Biochemist: This site on type III pantothenate kinase (coaX) mixes greasy helical side chains with polar and charged neighbors. How does an antibody Fv cover the former while compensating the latter for the water they lose?

The target sequence is: MKLLIDVGNTSLKAKLWQNEQVQACDLNNLPWHAITHVIYACVGRSELLNAILAQAAFNSISCFEAKVTKTLGGLTCAYEHFNNLGIDRWLALIASFTLYPNKACIVVDAGTATTIDVLNCDGQHLGGWILPGLDLMTRSLTQNTQRVFDDENTPFTNQLGINTPNGLKNGALVATIGAINQAKPYLNDKNTQIIFAGGYGSLLQQQFKESIFDPMLVIKGLNYWYELDENSNKL

The starting heavy and light chains are: VH: EVQLVQSGAEVKKPGSSVKVSCKASGGTFSSYAISWVRQAPGQGLEWMGVIIPIFGTANYAQKFQGRVTITADESTSTAYMELSSLRSEDTAVYYCARDYYDFRGYYFDYWGQGTLVTVSS VL: NFMLTQPHSVSESPGKTVTISCTRSSGSIASNYVQWYQQRPGSAPTTVIYEDNQRPSGVPDRFSGSIDSSSNSASLTISGLKTEDEADYYCQSYDSSNHYVVFGGGTKLTVL

Backbone model:
Amino acid sequence: MKLLIDVGNTSLKAKLWQNEQVQACDLNNLPWHAITHVIYACVGRSELLNAILAQAAFNSISCFEAKVTKTLGGLTCAYEHFNNLGIDRWLALIASFTLYPNKACIVVDAGTATTIDVLNCDGQHLGGWILPGLDLMTRSLTQNTQRVFDDENTPFTNQLGINTPNGLKNGALVATIGAINQAKPYLNDKNTQIIFAGGYGSLLQQQFKESIFDPMLVIKGLNYWYELDENSNKL
Amino acid sequence: EVQLVQSGAEVKKPGSSVKVSCKASGGTFSSYAISWVRQAPGQGLEWMGVIIPIFGTANYAQKFQGRVTITADESTSTAYMELSSLRSEDTAVYYCARDYYDFRGYYFDYWGQGTLVTVSS
Amino acid sequence: NFMLTQPHSVSESPGKTVTISCTRSSGSIASNYVQWYQQRPGSAPTTVIYEDNQRPSGVPDRFSGSIDSSSNSASLTISGLKTEDEADYYCQSYDSSNHYVVFGGGTKLTVL
């Protein structure tokens, strides 16, 4: 089985991969004797990641760090300077490309930032957008204006606001929905799949018919990255 | 500041066992490797093994495999080294040291004060 | 399984420069970082060089480390030698293939 690790700026997510399925794991009780590979992506320093990699080395387990490349299999990165693309965005594209072959995809990761990436049916990443995430949108106004205030109990909805917290929260959601809708004209394919990930991915998915929420999209991308990159890692 | 404080000196008979403790303070314990290194009188440093407390599984130098047991207790931030079937040549100062690991190596950034174990008839 | 070989002893006068070698028996010295430890009599070792050529805070800049791939060796160089530098010095590396720490045999530095 493989150990898949995604290290973000504030947290580490670890999962096992076996029988083509993602499985939960407990870091205090990892099945080191059954793990054959550690596949990871890291955007910053992590003492916990360093400990995992040290223990893998002690057990003679090979470790592989996912990197952005201009191409991988049939997938092509839009960025001329491909190393400037976030590894999470690349992994989400890899997963979308693999899970929905021959489909155009709009890939939305709704975390601290909201990223929107457009992938045509031929495996060409066309580019995308980076927006403040829903919470960051609301905080930017409450911290930088005098009359806008927030109520943590007020939900995000797509309705017109009739008080300040509703206007703030619903405006952030509507702006995000609008950006996602603006991605559609870049694809001339009625078989476009919209795929949501991240903490607000479920909320956004509810606003789009026939869309998918996959909270494990980036983790699946790690496994598919390794499978597609295997020959270059043998050298 | 990180400190590693070891248990006191011990006098043991051949064939017995010794268990040395190493209490860490002033930093993260669970995710840093703790090594044990010994030094016989007038001799060099000899690595015995290592543990990462959060994972609880130790790795041992081949020479000590079967005689050494390294453990850690996260709740007390204490590592232990137990050496069994003691011989006179096991008379040494035993050090614990905290490792910093990256892919290219280990270095010991903090050392305990050492524990003298004397094995005599 | 590689060994790190150091000279048994070196000596030099105060104010001069001394170099202590650390030669790796098999595989490349450059494959893993080399550390250097200073140990005064009756004391625990302390780090004077880590990651081939880096100094911990508080170690004087007259201590330096280097790697020579052609001789498959690491070196600790101490310039402006002081009597307080008289100690045993150990190099250390990691055997990533067999997953254990390797120390050199140690070098006694005498300052005359």

Structural biologist: Every structure and outcome here is computed, and nothing is measured. Numbering runs sequentially along each chain, not by an antibody scheme. Each round modifies the incumbent, the best design so far.

Biochemist: Consider heavy V50Q+N59V+Y101L. Does it raise, lower or preserve predicted binding?

Structural biologist: Lowers it sharply, so the starting design stays. There, heavy V50 and N59 lie against target F58, while heavy Y101 covers target L53, A54 and A57. The variant has no reliable placement. Adding polarity beside a phenyl ring and shrinking an aromatic cover could both hurt, but their effects can't be separated.

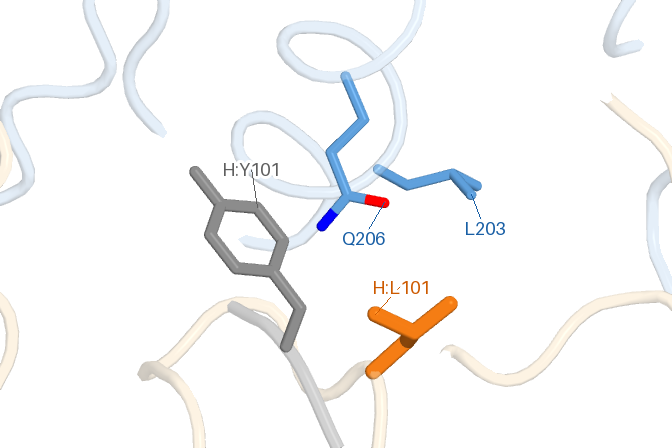
Heavy Y101L near target L203 and Q206, with the old binder overlaid on the new pose, the old side chain gray, the new one orange and target residues blue. These views use one predicted model apiece and draw its polar contacts as dashes; a bond that most other predictions lack is treated as absent in the text.

Biochemist: Does heavy S30R+S31T weaken or strengthen the modelled association?

Structural biologist: Strengthens it greatly, and this becomes the incumbent. Heavy S31 only grazes target E47 and A51, whereas threonine settles against target L48 and A51, plausibly through its extra methyl. Heavy R30 brushes target N28, where serine has no lasting contact, and light H99 gains packing against target S60. Either swap could be responsible.

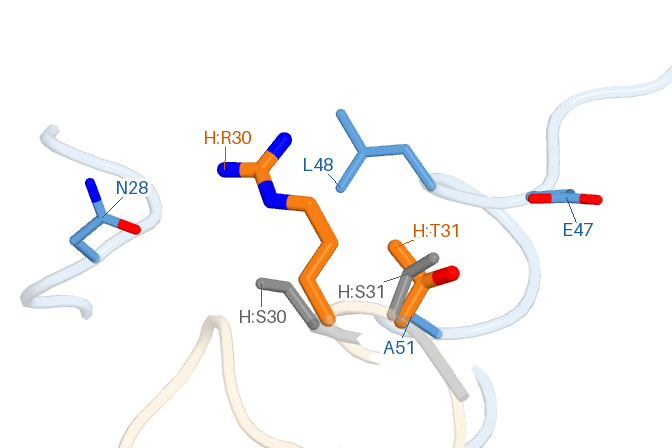
Heavy S30R+S31T with target N28, E47, L48 and A51.

Biochemist: Is heavy V50I+Y106E predicted to bind more tightly than the incumbent?

Structural biologist: No, far less tightly, so it is dropped. Heavy V50 and Y106 both touch target F58, and the tyrosine also rests on target A54 and hydrogen-bonds to its backbone. The new pose is uncertain, but a carboxylate seems poorly suited to that greasy surface, and isoleucine might crowd it.

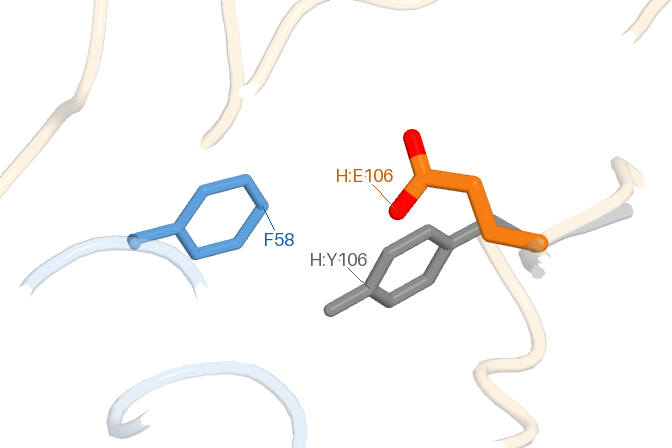
Heavy Y106E with target F58, the old binder overlaid on the new pose.

Biochemist: Take heavy I54T+T57Q+F103S. Does predicted binding rise, fall or hold?

Structural biologist: It falls, and the incumbent stays. Heavy Q57 trades glancing contacts for a hydrogen bond to target N59, heavy T54 no longer grazes target L48, and heavy 103 has no stable contact either way. Elsewhere, heavy Y101 leaves target L53 and A57, and heavy T28 loses its hydrogen bond to target E47. The new bond apparently can't repay those losses.

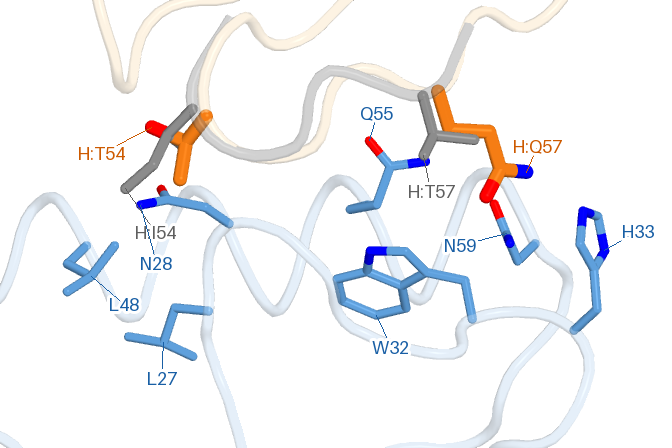
Heavy I54T+T57Q with target residues including L27, N28, L48 and N59.

Biochemist: Does heavy R30S+T31S+D99S+F103T weaken or strengthen the computed association?

Structural biologist: Strengthens it slightly, so all these swaps carry forward. Restoring the serines gives up the closer fit against target L48 and A51, and the bond from heavy T28 to target E47 goes. However, target N28 now hydrogen-bonds to the heavy I54 backbone and to heavy E74 in the framework. Heavy 99 and 103 lack steady contacts before and after, so any contribution is presumably indirect, perhaps through the shape of their loop, CDR-H3.

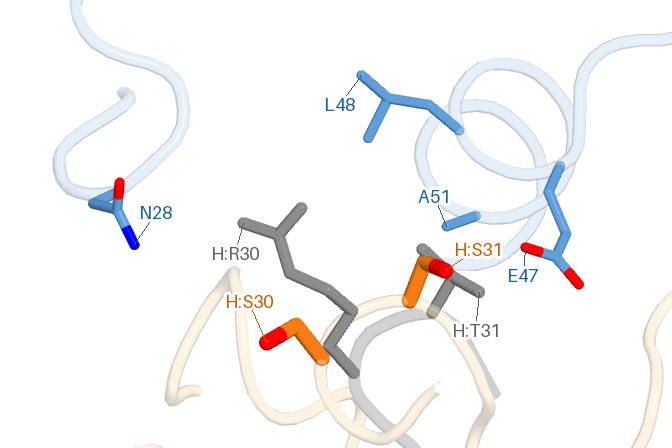
Heavy R30S+T31S with target N28, E47, L48 and A51.

Biochemist: Should we expect heavy S99D+T103R+R104S to bind more tightly than this incumbent?

Structural biologist: No, the prediction is much weaker binding, and it is set aside. None of the replaced residues holds the target steadily, and the variant can't be placed with confidence, so contacts don't explain this.

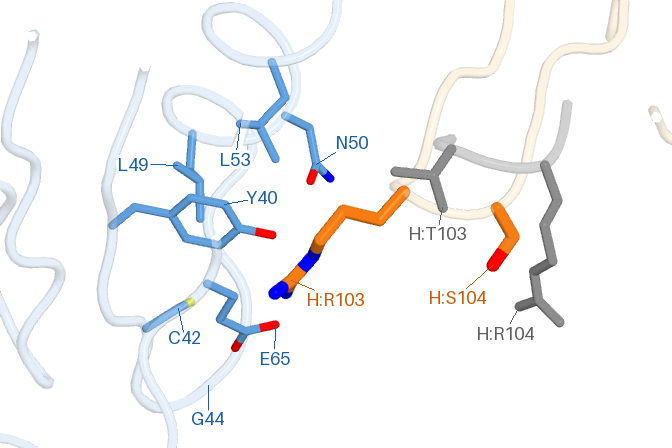
Heavy T103R+R104S with target residues including Y40, L49, N50 and L53.

Biochemist: Consider heavy S99D+T103W+R104S. Does it raise, lower or preserve modelled binding?

Structural biologist: Lowers it steeply, leaving the incumbent in place. Again the replaced residues have no lasting contacts, and no dependable pose emerges. Arginine and tryptophan at heavy 103 fare alike, which casts suspicion on the shared swaps, adding a negative charge and removing a positive one.

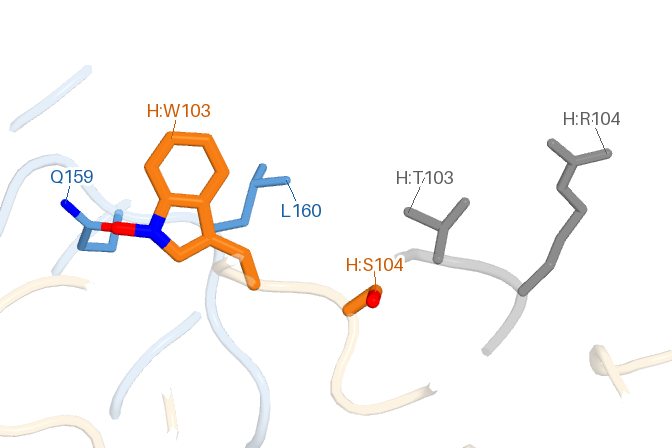
Heavy T103W+R104S near target Q159 and L160, the old binder overlaid on the new pose.

Biochemist: Does heavy I54L + light H99M weaken or strengthen the predicted association?

Structural biologist: Weakens it, so neither is kept. Light H99 sits against target A57 and hydrogen-bonds to its backbone, while methionine, lacking the ring nitrogens, simply leans on target S60. Heavy L54 loses the backbone bond to target N28. Heavy E74 also lets go of that asparagine, and heavy Y32 leaves target E47. New packing between heavy F55 and target L27 seems too little compensation.

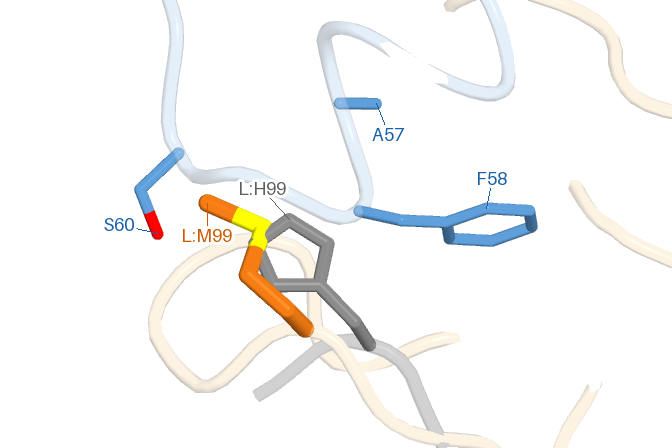
Light H99M with target A57, F58 and S60.

Biochemist: Is heavy Y106F predicted to bind more tightly than the incumbent?

Structural biologist: Yes, more tightly, and it takes over. Both rings lie against target F58, so the contacts alone don't explain the gain, but this single swap isolates the hydroxyl. In the outgoing incumbent it has no hydrogen bond to the target, so removing it may spare the cost of burying an unpaired polar group.

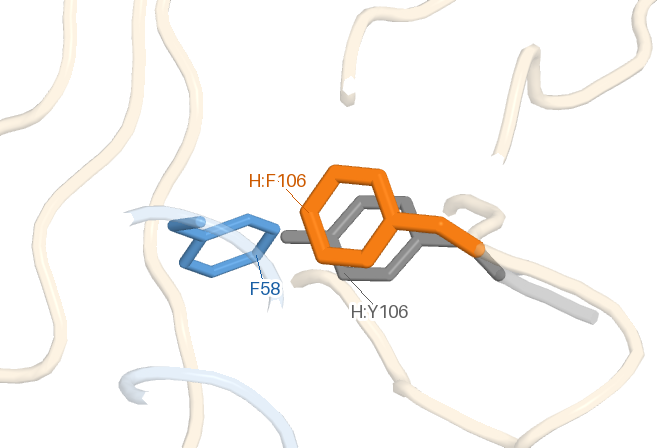
Heavy Y106F with target F58.

Biochemist: Take heavy S99G+T103R. Does computed binding rise, fall or hold?

Structural biologist: It rises slightly, giving a new incumbent. Neither position engages the target steadily, before or after. Glycine might let the loop relax, though that is conjecture. Arginine at heavy 103 is evidently tolerated here, despite appearing in an earlier poor combination.

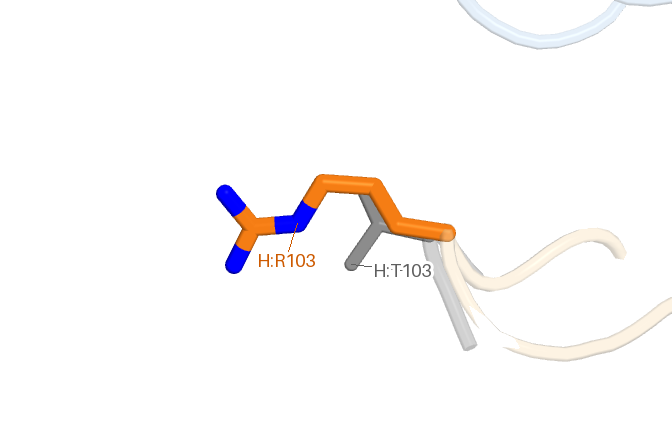
Heavy T103R, with no target residue near enough to draw.

Biochemist: Does heavy D102S+R104S weaken or strengthen the modelled association?

Structural biologist: Weakens it, so the incumbent stands. Neither original residue has a stable contact, and heavy S102 merely brushes target N50. Yet heavy Y32 loses its hold on target E47, and the heavy I54 backbone loses its bond to target N28. That suggests the loop affects how the rest of the binder sits.

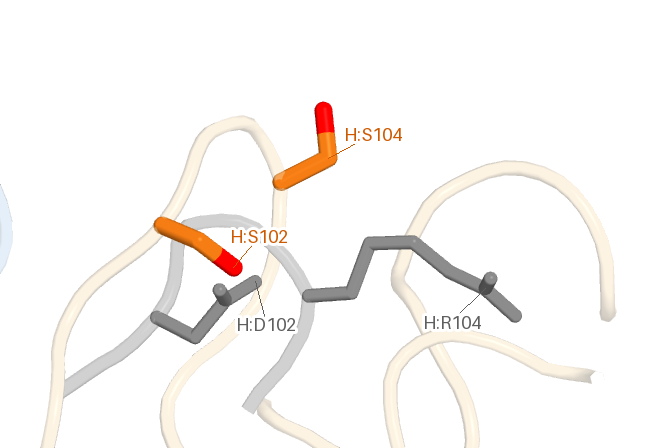
Heavy D102S+R104S, with no target residue near enough to draw.

Biochemist: Is heavy D102N+R104S expected to bind more tightly than the incumbent?

Structural biologist: No, about as tightly in the prediction, and the incumbent stays. Neither position makes a lasting contact, old or new. Since heavy R104S is shared with the previous round, the difference lies at heavy 102. Asparagine keeps aspartate's shape without its charge, so shape may matter more there.

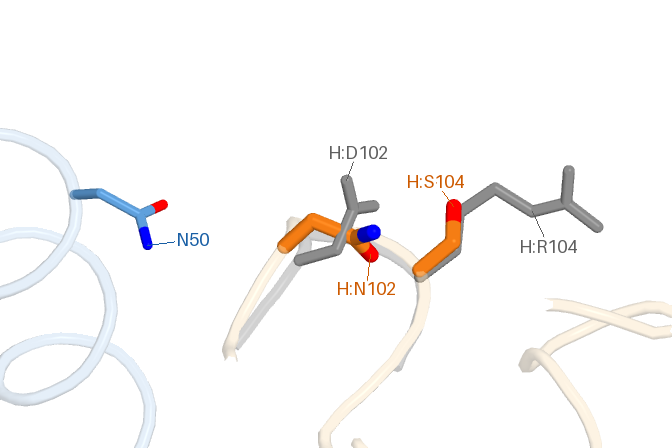
Heavy D102N+R104S with target N50.

Biochemist: Consider heavy T28K+Y101N + light H99L. Does it raise, lower or preserve predicted binding?

Structural biologist: Lowers it greatly, and it is discarded. Heavy Y101 spans target L53, A54 and A57, but the small, polar asparagine reaches only A54. Light L99 keeps target F58 while losing histidine's packing and hydrogen bonds at target A57 and S60. Heavy K28, like threonine, only skims target E47. Heavy R98 gains a salt bridge to that glutamate and some packing appears elsewhere, but the heavy Y32 and I54 hydrogen bonds vanish. The losses apparently dominate, though no single swap can be blamed.

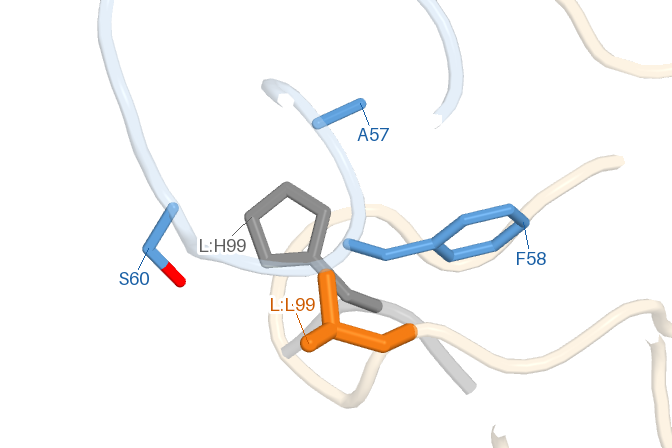
Light H99L with target A57, F58 and S60.

Biochemist: Does heavy T28S weaken or strengthen the computed association?

Structural biologist: Does neither appreciably, so threonine stays. Serine turns a glancing contact with target E47 into a hydrogen bond, and heavy S31 closes against that residue. Meanwhile, heavy F55 loses target L30 and light Y94 loses target F58, so the changes may cancel.

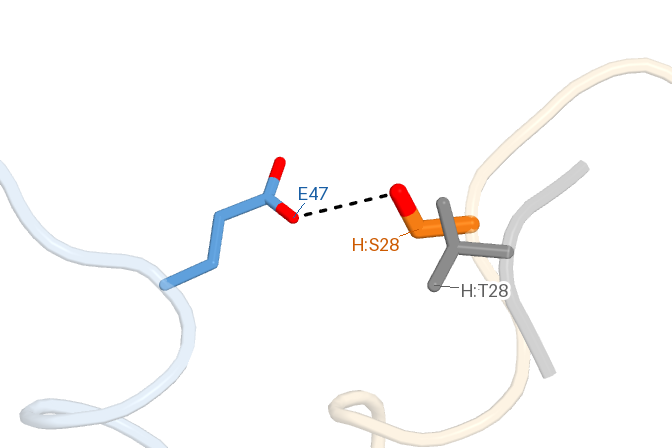
Heavy T28S with target E47.

Biochemist: Which design comes out best overall?

Structural biologist: The one carrying heavy D99G+F103R+Y106F relative to the start. Its predicted binding is far better, and its interface is modelled with confidence.

Its sequences are: VH: EVQLVQSGAEVKKPGSSVKVSCKASGGTFSSYAISWVRQAPGQGLEWMGVIIPIFGTANYAQKFQGRVTITADESTSTAYMELSSLRSEDTAVYYCARGYYDRRGFYFDYWGQGTLVTVSS VL: NFMLTQPHSVSESPGKTVTISCTRSSGSIASNYVQWYQQRPGSAPTTVIYEDNQRPSGVPDRFSGSIDSSSNSASLTISGLKTEDEADYYCQSYDSSNHYVVFGGGTKLTVL

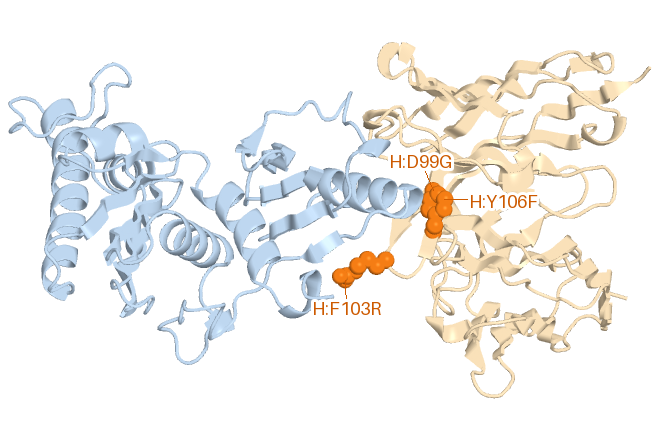
The whole final complex, with the target pale blue, the binder pale orange and side chains that differ from the start as orange spheres.

Biochemist: So what does this target want from a binder?

Structural biologist: The predictions favor a largely nonpolar cover for its helical surface. Heavy V50, I52 and F106 and light Y94 surround target F58, with phenylalanine preferred over tyrosine at heavy 106. Broad aromatic rings extend the cover: heavy Y101 over target L53, A54 and A57, and heavy F55 around target W32, A51 and I52. The roles of heavy I52, heavy F55 and light Y94 rest on contacts alone.

Around that patch, they favor hydrogen-bonding partners: light H99 for target S60 and the A57 backbone, heavy Y32 for target E47, heavy N59 for target Q55 and N59, and heavy E74 and the I54 backbone for target N28. Away from direct contact, they lean toward a small, neutral residue at heavy 99 and aspartate or asparagine at heavy 102.

They disfavor, mostly on the evidence of combined swaps, polar or charged replacements at heavy 50 and 106, smaller side chains at heavy 101, and nonpolar substitutes for light H99.